Q: The target is a response regulator from Methylobacterium: MTGRVDEPVGHPFGFVLSEDEDQRERICRSLSSEGFDVLAFLDVGSAQAWLDEETPEVAIVDGAAGSGFEIVAEIIEARGVRMMSIA
The starting minibinder is: SNSPREKTATLNLFFYNRKGRKVRIELTVKVPESAKLSDEELEELAKEIFKEVWRKFKEILLQ

Backbone model:
């Protein structure tokens, strides 16, 4: 491979959608320490509005079945974004 | 004076920059029920306003 060129990628956004405040805080701190500007949400409406404007580099979506968070995850996956799992 | 009944939509964003600074943005849109907006119309209005706020806040936050 030829030498790698570091391209300006803009702002590497991390995306978190979770209703659990403590988990949301912990994930956000972790991603922030890895160099992401992290956008975190607790509801589908806010998340959808932000996704109309931006696409994150990495995303974590954590919600109960029937929460509607699956719709958000599908939007993100359709864009080819790396989804991270929470065990 | 009497306050008219209102419908509200609330949107929240938590921003954690890469330096560990935290910002919370809470948008609440209130309309009188006499405006005859459906819940869905109110949510779409709130989303449109939220997008405009993000566009302006993004430039400030990412400096």
């Amino acid at each position: 491979m030829t030498g790698r060129v570091d391209e300006p990628v803009g702002h590497p956004f991390g995306f978190v959608l979770s209703e659990d405040e403590d988990q949301r805080e912990r994930i956000c701190r972790s991603l922030s320490s890895e160099g992401f500007d992290v956008l975190a949400f607790l509801d589908v409406g806010s998340a959808q509005a932000w996704l109309d404007e931006e696409t994150p580099e990495v995303a974590i979506v954590d919600g109960a079945a029937g929460s509607g968070f699956e719709i958000v995850a599908e939007i993100i996956e359709a864009r080819g974004v790396r989804m991270m799992s929470i065990a | 004076s009497n306050s008219p009944r209102e419908k509200t939509a609330t949107l929240n964003l938590f921003f954690y920059n890469r330096k560990g600074r935290k910002v919370r943005i809470e948008l609440t849109v209130k309309v009188p029920e006499s405006a005859k907006l459906s819940d869905e119309e109110l949510e779409e209005l709130a989303k449109e306003i939220f997008k405009e706020v993000w566009r302006k806040f993004k430039e400030i936050l990412l400096q």

A: All structures and outcomes here are model predictions, not experimental results.

Q: How does the binder mutation F14A affect recognition of the target?

A: Predicted recognition suffers. Phe14, on the binder's first strand, lies against the target's Arg24, Ala40 and Leu42. Alanine keeps the backbone hydrogen bond to Ala40 but loses that packing, so strand pairing alone seems insufficient.

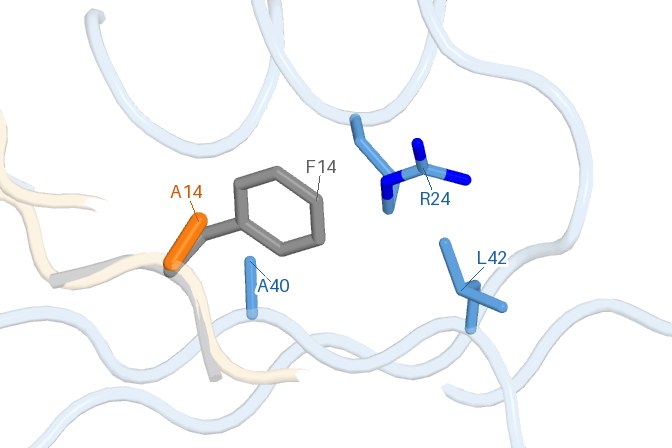
F14A beside target Arg24, Ala40 and Leu42, with the old side chain gray, the new orange and the target's residues blue. The close-ups each come from a single predicted structure, whose polar contacts are dashed; the discussion ignores those that don't recur across predictions.

Q: Does binding survive K47A intact?

A: Yes, intact in the prediction. Lys47, on the binder's helix, touches target Gly45 and Ala49 and hydrogen-bonds to Gln48. Alanine only grazes Ala49, so those contacts look dispensable. The starting design remains the incumbent.

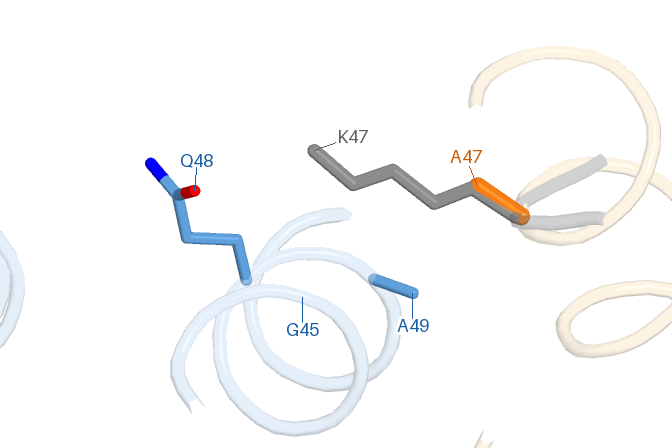
K47A beside target Gly45, Gln48 and Ala49.

Q: Should L13T be considered a gain-of-binding mutation?

A: No, predicted binding is neutral. On the first strand, leucine covers target Leu39 and Phe41. The smaller threonine reaches only Phe41, which apparently suffices, but it is not adopted.

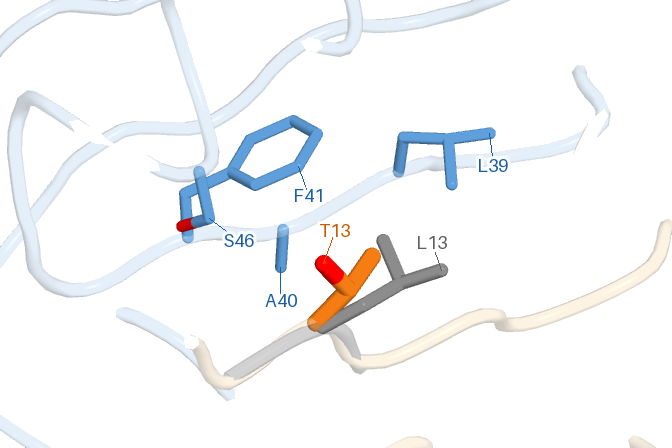
L13T beside target Leu39 and Phe41.

Q: Is binding worse or better with W54M?

A: Worse, by prediction. The helix's Trp54 spreads across target Phe13, Leu39, Trp50, Glu53 and Glu54, hydrogen-bonding to the last. Methionine touches just Ala49 and Trp50, probably a poor substitute for a broad ring bearing a donor.

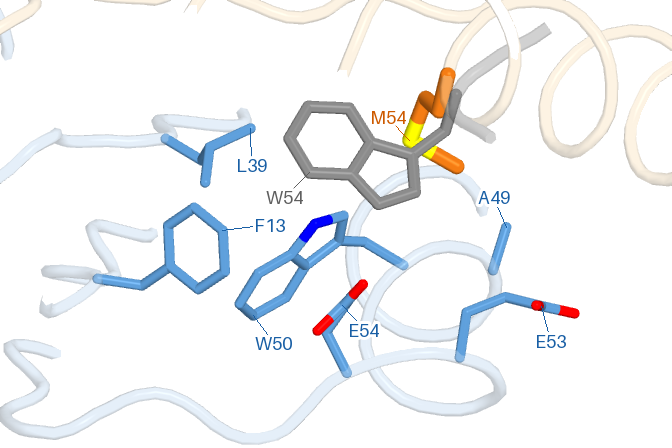
W54M among target Phe13, Leu39, Ala49, Trp50, Glu53 and Glu54.

Q: What does W54Y do to recognition?

A: Predicted recognition improves. Tyrosine gives up target Phe13 and Leu39 but still rests on Trp50, Glu53 and Glu54, and hydrogen-bonds to both Trp50 and Glu54. A ring tipped with a hydroxyl seems to suit this partly polar patch. This design becomes the incumbent.

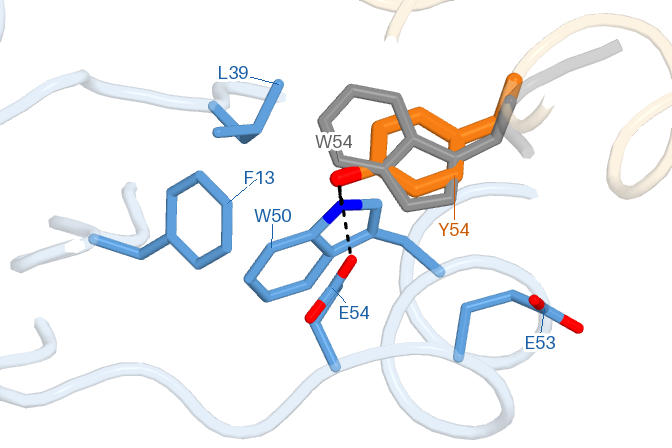
W54Y among target Phe13, Leu39, Trp50, Glu53 and Glu54.

Q: Does binding hold up under L11I?

A: No, it is predicted to weaken. Leu11, on the first strand, sits against target Gly45 and Ser46, whereas isoleucine merely brushes Ser46. Binder Tyr16 also loses its packing against target Glu25. Branching nearer the backbone may fit this spot poorly.

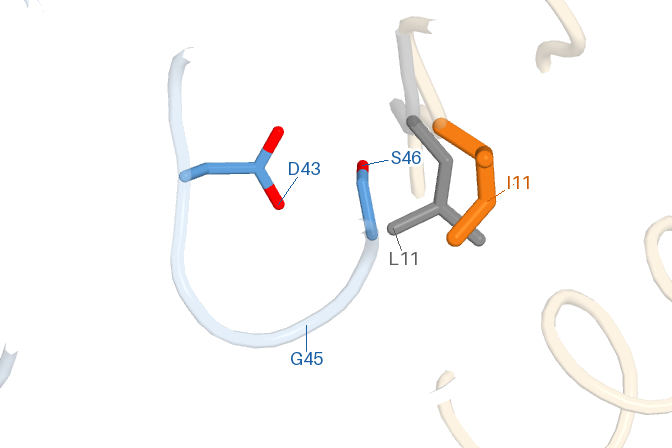
L11I beside target Asp43, Gly45 and Ser46.

Q: Does F15Y count as a gain of binding?

A: Yes, a predicted gain. This first-strand ring still lies on target Asp37 and Leu39, and its new hydroxyl plausibly helps by hydrogen-bonding to Asp37. Elsewhere, binder Asn17 loses a backbone hydrogen bond to target Ser32. Tyr15 joins Tyr54 in the incumbent.

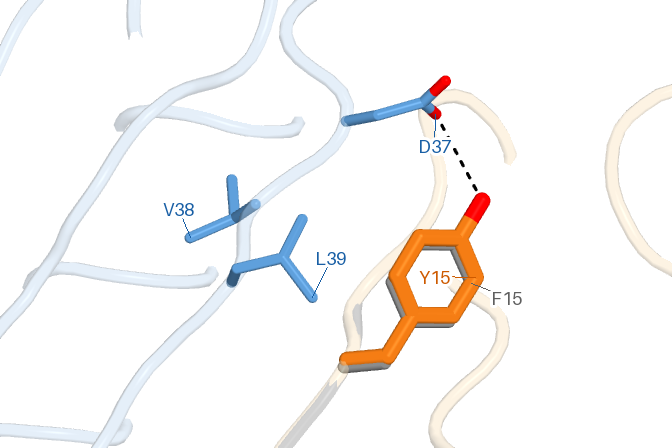
F15Y beside target Asp37, Val38 and Leu39.

Q: Is binding worse or better with Y15F and K47L together?

A: Far worse, as modelled. Reverting to phenylalanine removes the hydrogen bond to target Asp37, while leucine on the helix keeps Gly45 but loses the target's Gln48 and Ala49. Undoing the previous gain probably contributes, though this step cannot apportion the loss.

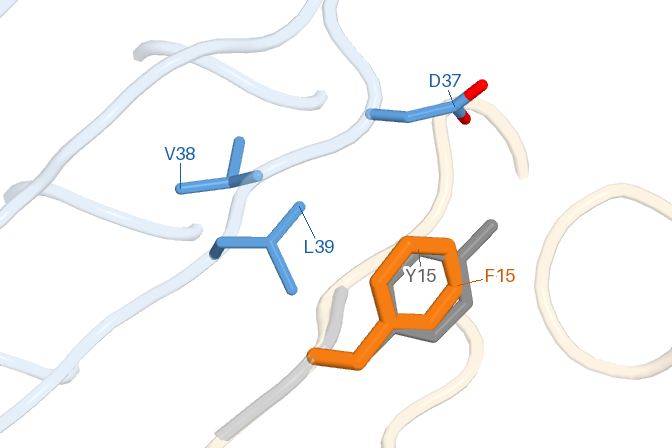
Y15F beside target Asp37, Val38 and Leu39.

Q: How does K36G affect recognition?

A: Predicted recognition looks essentially the same. Neither lysine nor glycine makes lasting contact with the target from this binder loop, and the incumbent stands.

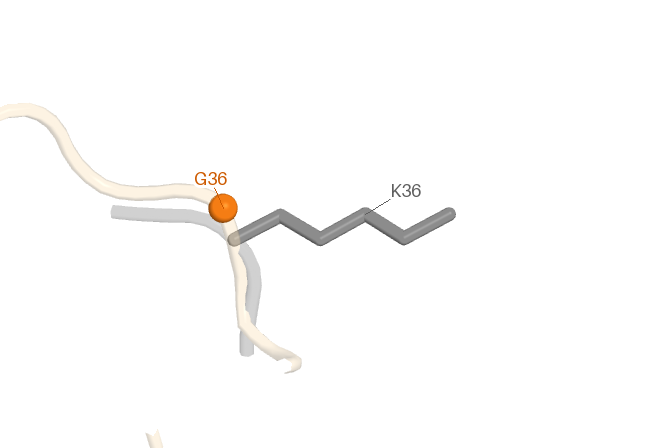
K36G, with no target residue near enough to draw.

Q: Does binding survive Y54Q?

A: No, predicted binding weakens sharply, and the model cannot place the binder with confidence. Tyrosine's contacts with target Trp50, Glu53 and Glu54 therefore have no reliable counterpart. Glutamine can hydrogen-bond but, like methionine, lacks a ring, which suggests that an aromatic face matters here.

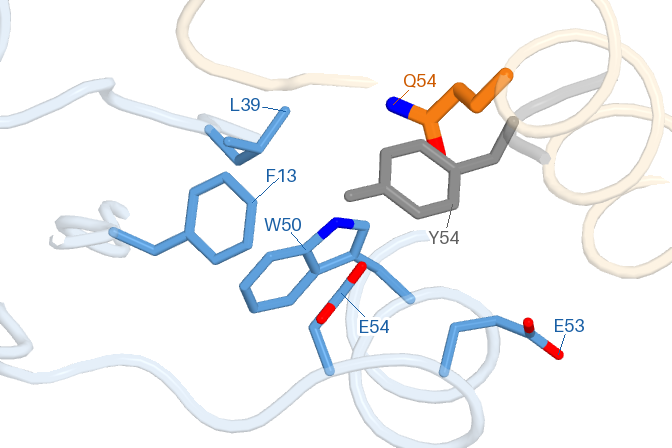
Y54Q laid onto the earlier design's pose, among target Phe13, Leu39, Trp50, Glu53 and Glu54.

Q: Should K51P be considered a gain-of-binding mutation?

A: No, it is predicted to lose binding heavily. The helix's Lys51 lies along target Ala49, Asp52 and Glu53, forming a salt bridge with Asp52. With proline, the pose changes and this position has no stable contact. Proline removes the charge and may also distort the helix.

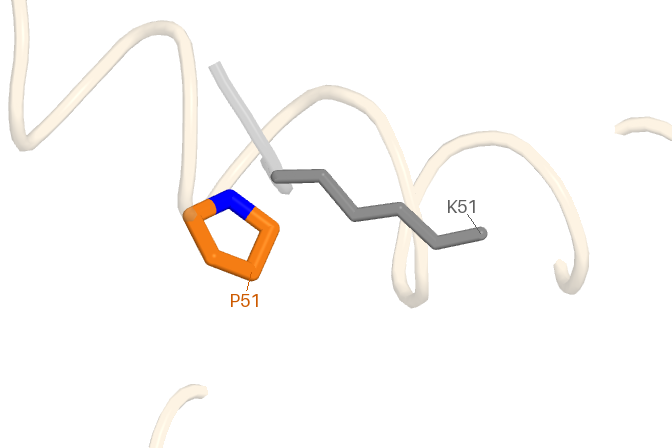
K51P with the old binder laid onto the new pose, where no target residue is near enough to draw.

Q: Is binding worse or better with K22L plus K51N?

A: Far worse in the prediction. On the binder's second strand, leucine forfeits Lys22's salt bridge to target Glu25. On the helix, asparagine still touches target Ala49 and Glu53 but loses the bridge to Asp52. Removing positive charge opposite acidic residues is a plausible cause, though neither mutation is isolated.

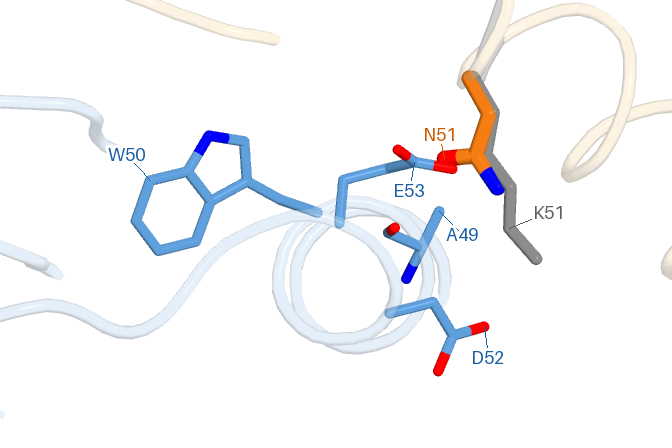
K51N beside target Ala49, Trp50, Asp52 and Glu53.

Q: What do R18P and R24H together do to recognition?

A: Predicted recognition improves. In the loop after the first strand, proline keeps arginine's contacts with target Gly35 and Phe36 and adds His11, perhaps also stiffening the turn. Binder position 24, on the second strand, has no persistent contact before or after. Binder Phe50 gains target Phe41, while Tyr54 loses its hydrogen bond to target Trp50. Credit belongs to the pair, and both enter the incumbent.

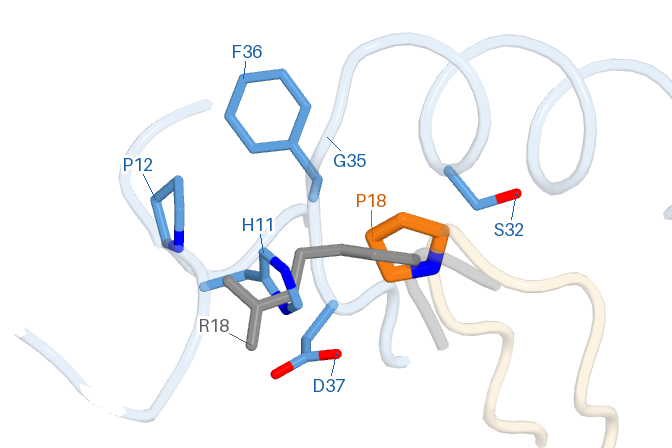
R18P beside target His11, Gly35, Phe36 and Asp37.

Q: Does binding come through N12L with K47E intact?

A: No, it is expected to weaken. On the first strand, leucine preserves asparagine's packing on target Leu42 and backbone hydrogen bond to Ser46. On the helix, glutamate keeps target Gly45 and Ala49 but loses the hydrogen bond to Gln48, and binder Leu11 slips off Gly45. Alanine managed without that bond, so negative charge near an acidic surface may be the problem, although N12L could also contribute.

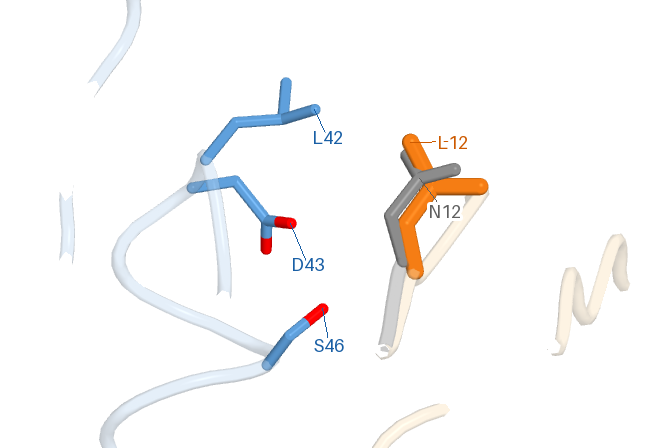
N12L beside target Leu42, Asp43 and Ser46.

Q: Is K22N a gain-of-binding mutation?

A: No, computed binding is neutral, and the incumbent keeps lysine. Asparagine drops the salt bridge to target Glu25 and only skims Arg29. That bridge looks expendable, which points toward K51N in the earlier pair without clearing K22L.

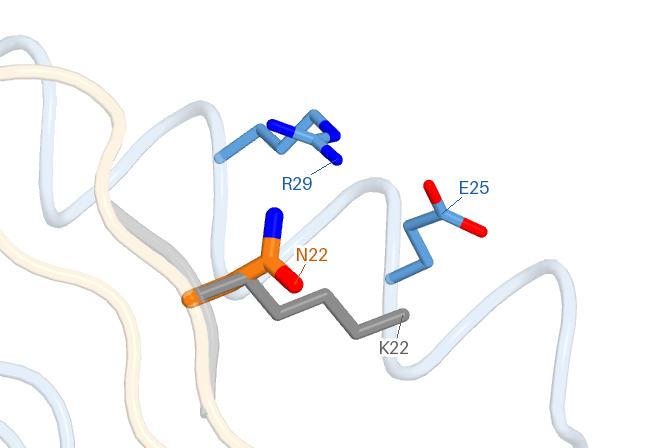
K22N beside target Glu25 and Arg29.

Q: Is binding worse or better with Y16F?

A: Neither; it is predicted to be about unchanged. This first-strand ring still rests on target Glu25, Cys28 and Arg29, and the backbone still pairs with Val38. The lost hydrogen bond to Glu25 seems to add little. The incumbent keeps tyrosine.

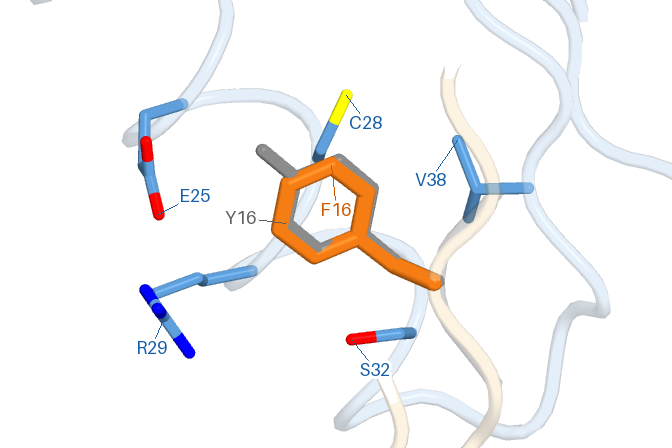
Y16F beside target Glu25, Cys28, Arg29 and Val38.

Q: How does Y16Q affect recognition?

A: Predicted recognition is much the same. Glutamine leaves target Glu25, keeps Cys28, Arg29 and the backbone pairing with Val38, and hydrogen-bonds to Ser32. Binder Lys22 also loses its bridge to Glu25. This position apparently needs no ring, but the mutation is not carried forward.

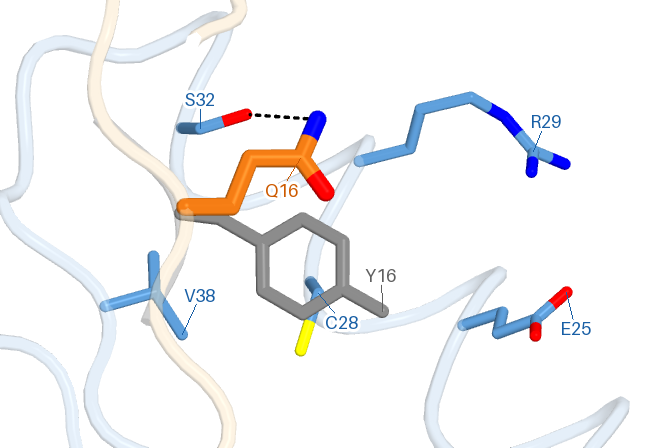
Y16Q beside target Glu25, Cys28, Arg29, Ser32 and Val38.

Q: Which design is best overall?

A: The one carrying W54Y, F15Y, R18P and R24H. It is predicted to bind far better than the start, with a confidently modelled interface: SNSPREKTATLNLFYYNPKGRKVHIELTVKVPESAKLSDEELEELAKEIFKEVYRKFKEILLQ

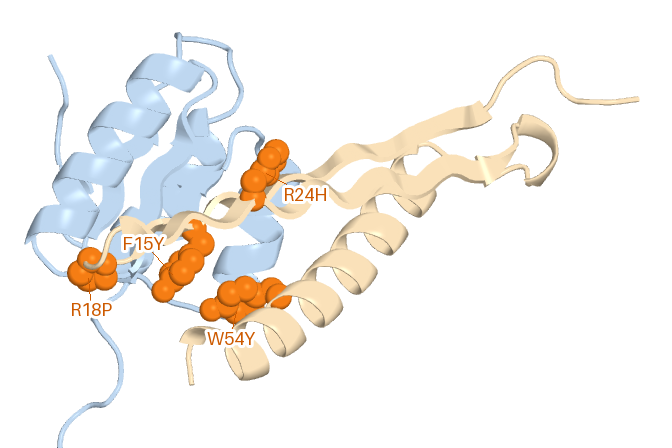
The final complex, with the target pale blue, the binder pale orange and side chains that differ from the start as orange spheres.

Q: What does this target want from a binder?

A: The predictions favor a strand that pairs with the target's Val38 and Ala40, alongside a helix facing its Ala49 to Glu54. On the binder's strand, they favor leucine at 11, a large hydrophobic side chain such as phenylalanine at 14, and tyrosine at 15 to reach target Asp37. Proline at 18 is favored together with histidine at 24.

On the binder's helix, position 54 does best with a ring that can hydrogen-bond, tyrosine above tryptophan. Lys51 is worth keeping opposite target Asp52. The binder's Arg55 and Lys58 form salt bridges to target Glu53 and Glu54, respectively, though neither is varied.

Binder positions 13, 16, 22, 36 and 47 tolerate the single mutations tried. The predictions argue against isoleucine at 11, alanine at 14, proline at 51 and nonaromatic side chains at 54. Leucine or glutamate at 47, leucine at 12 or 22, and asparagine at 51 also deserve caution, though each appears only in a losing pair.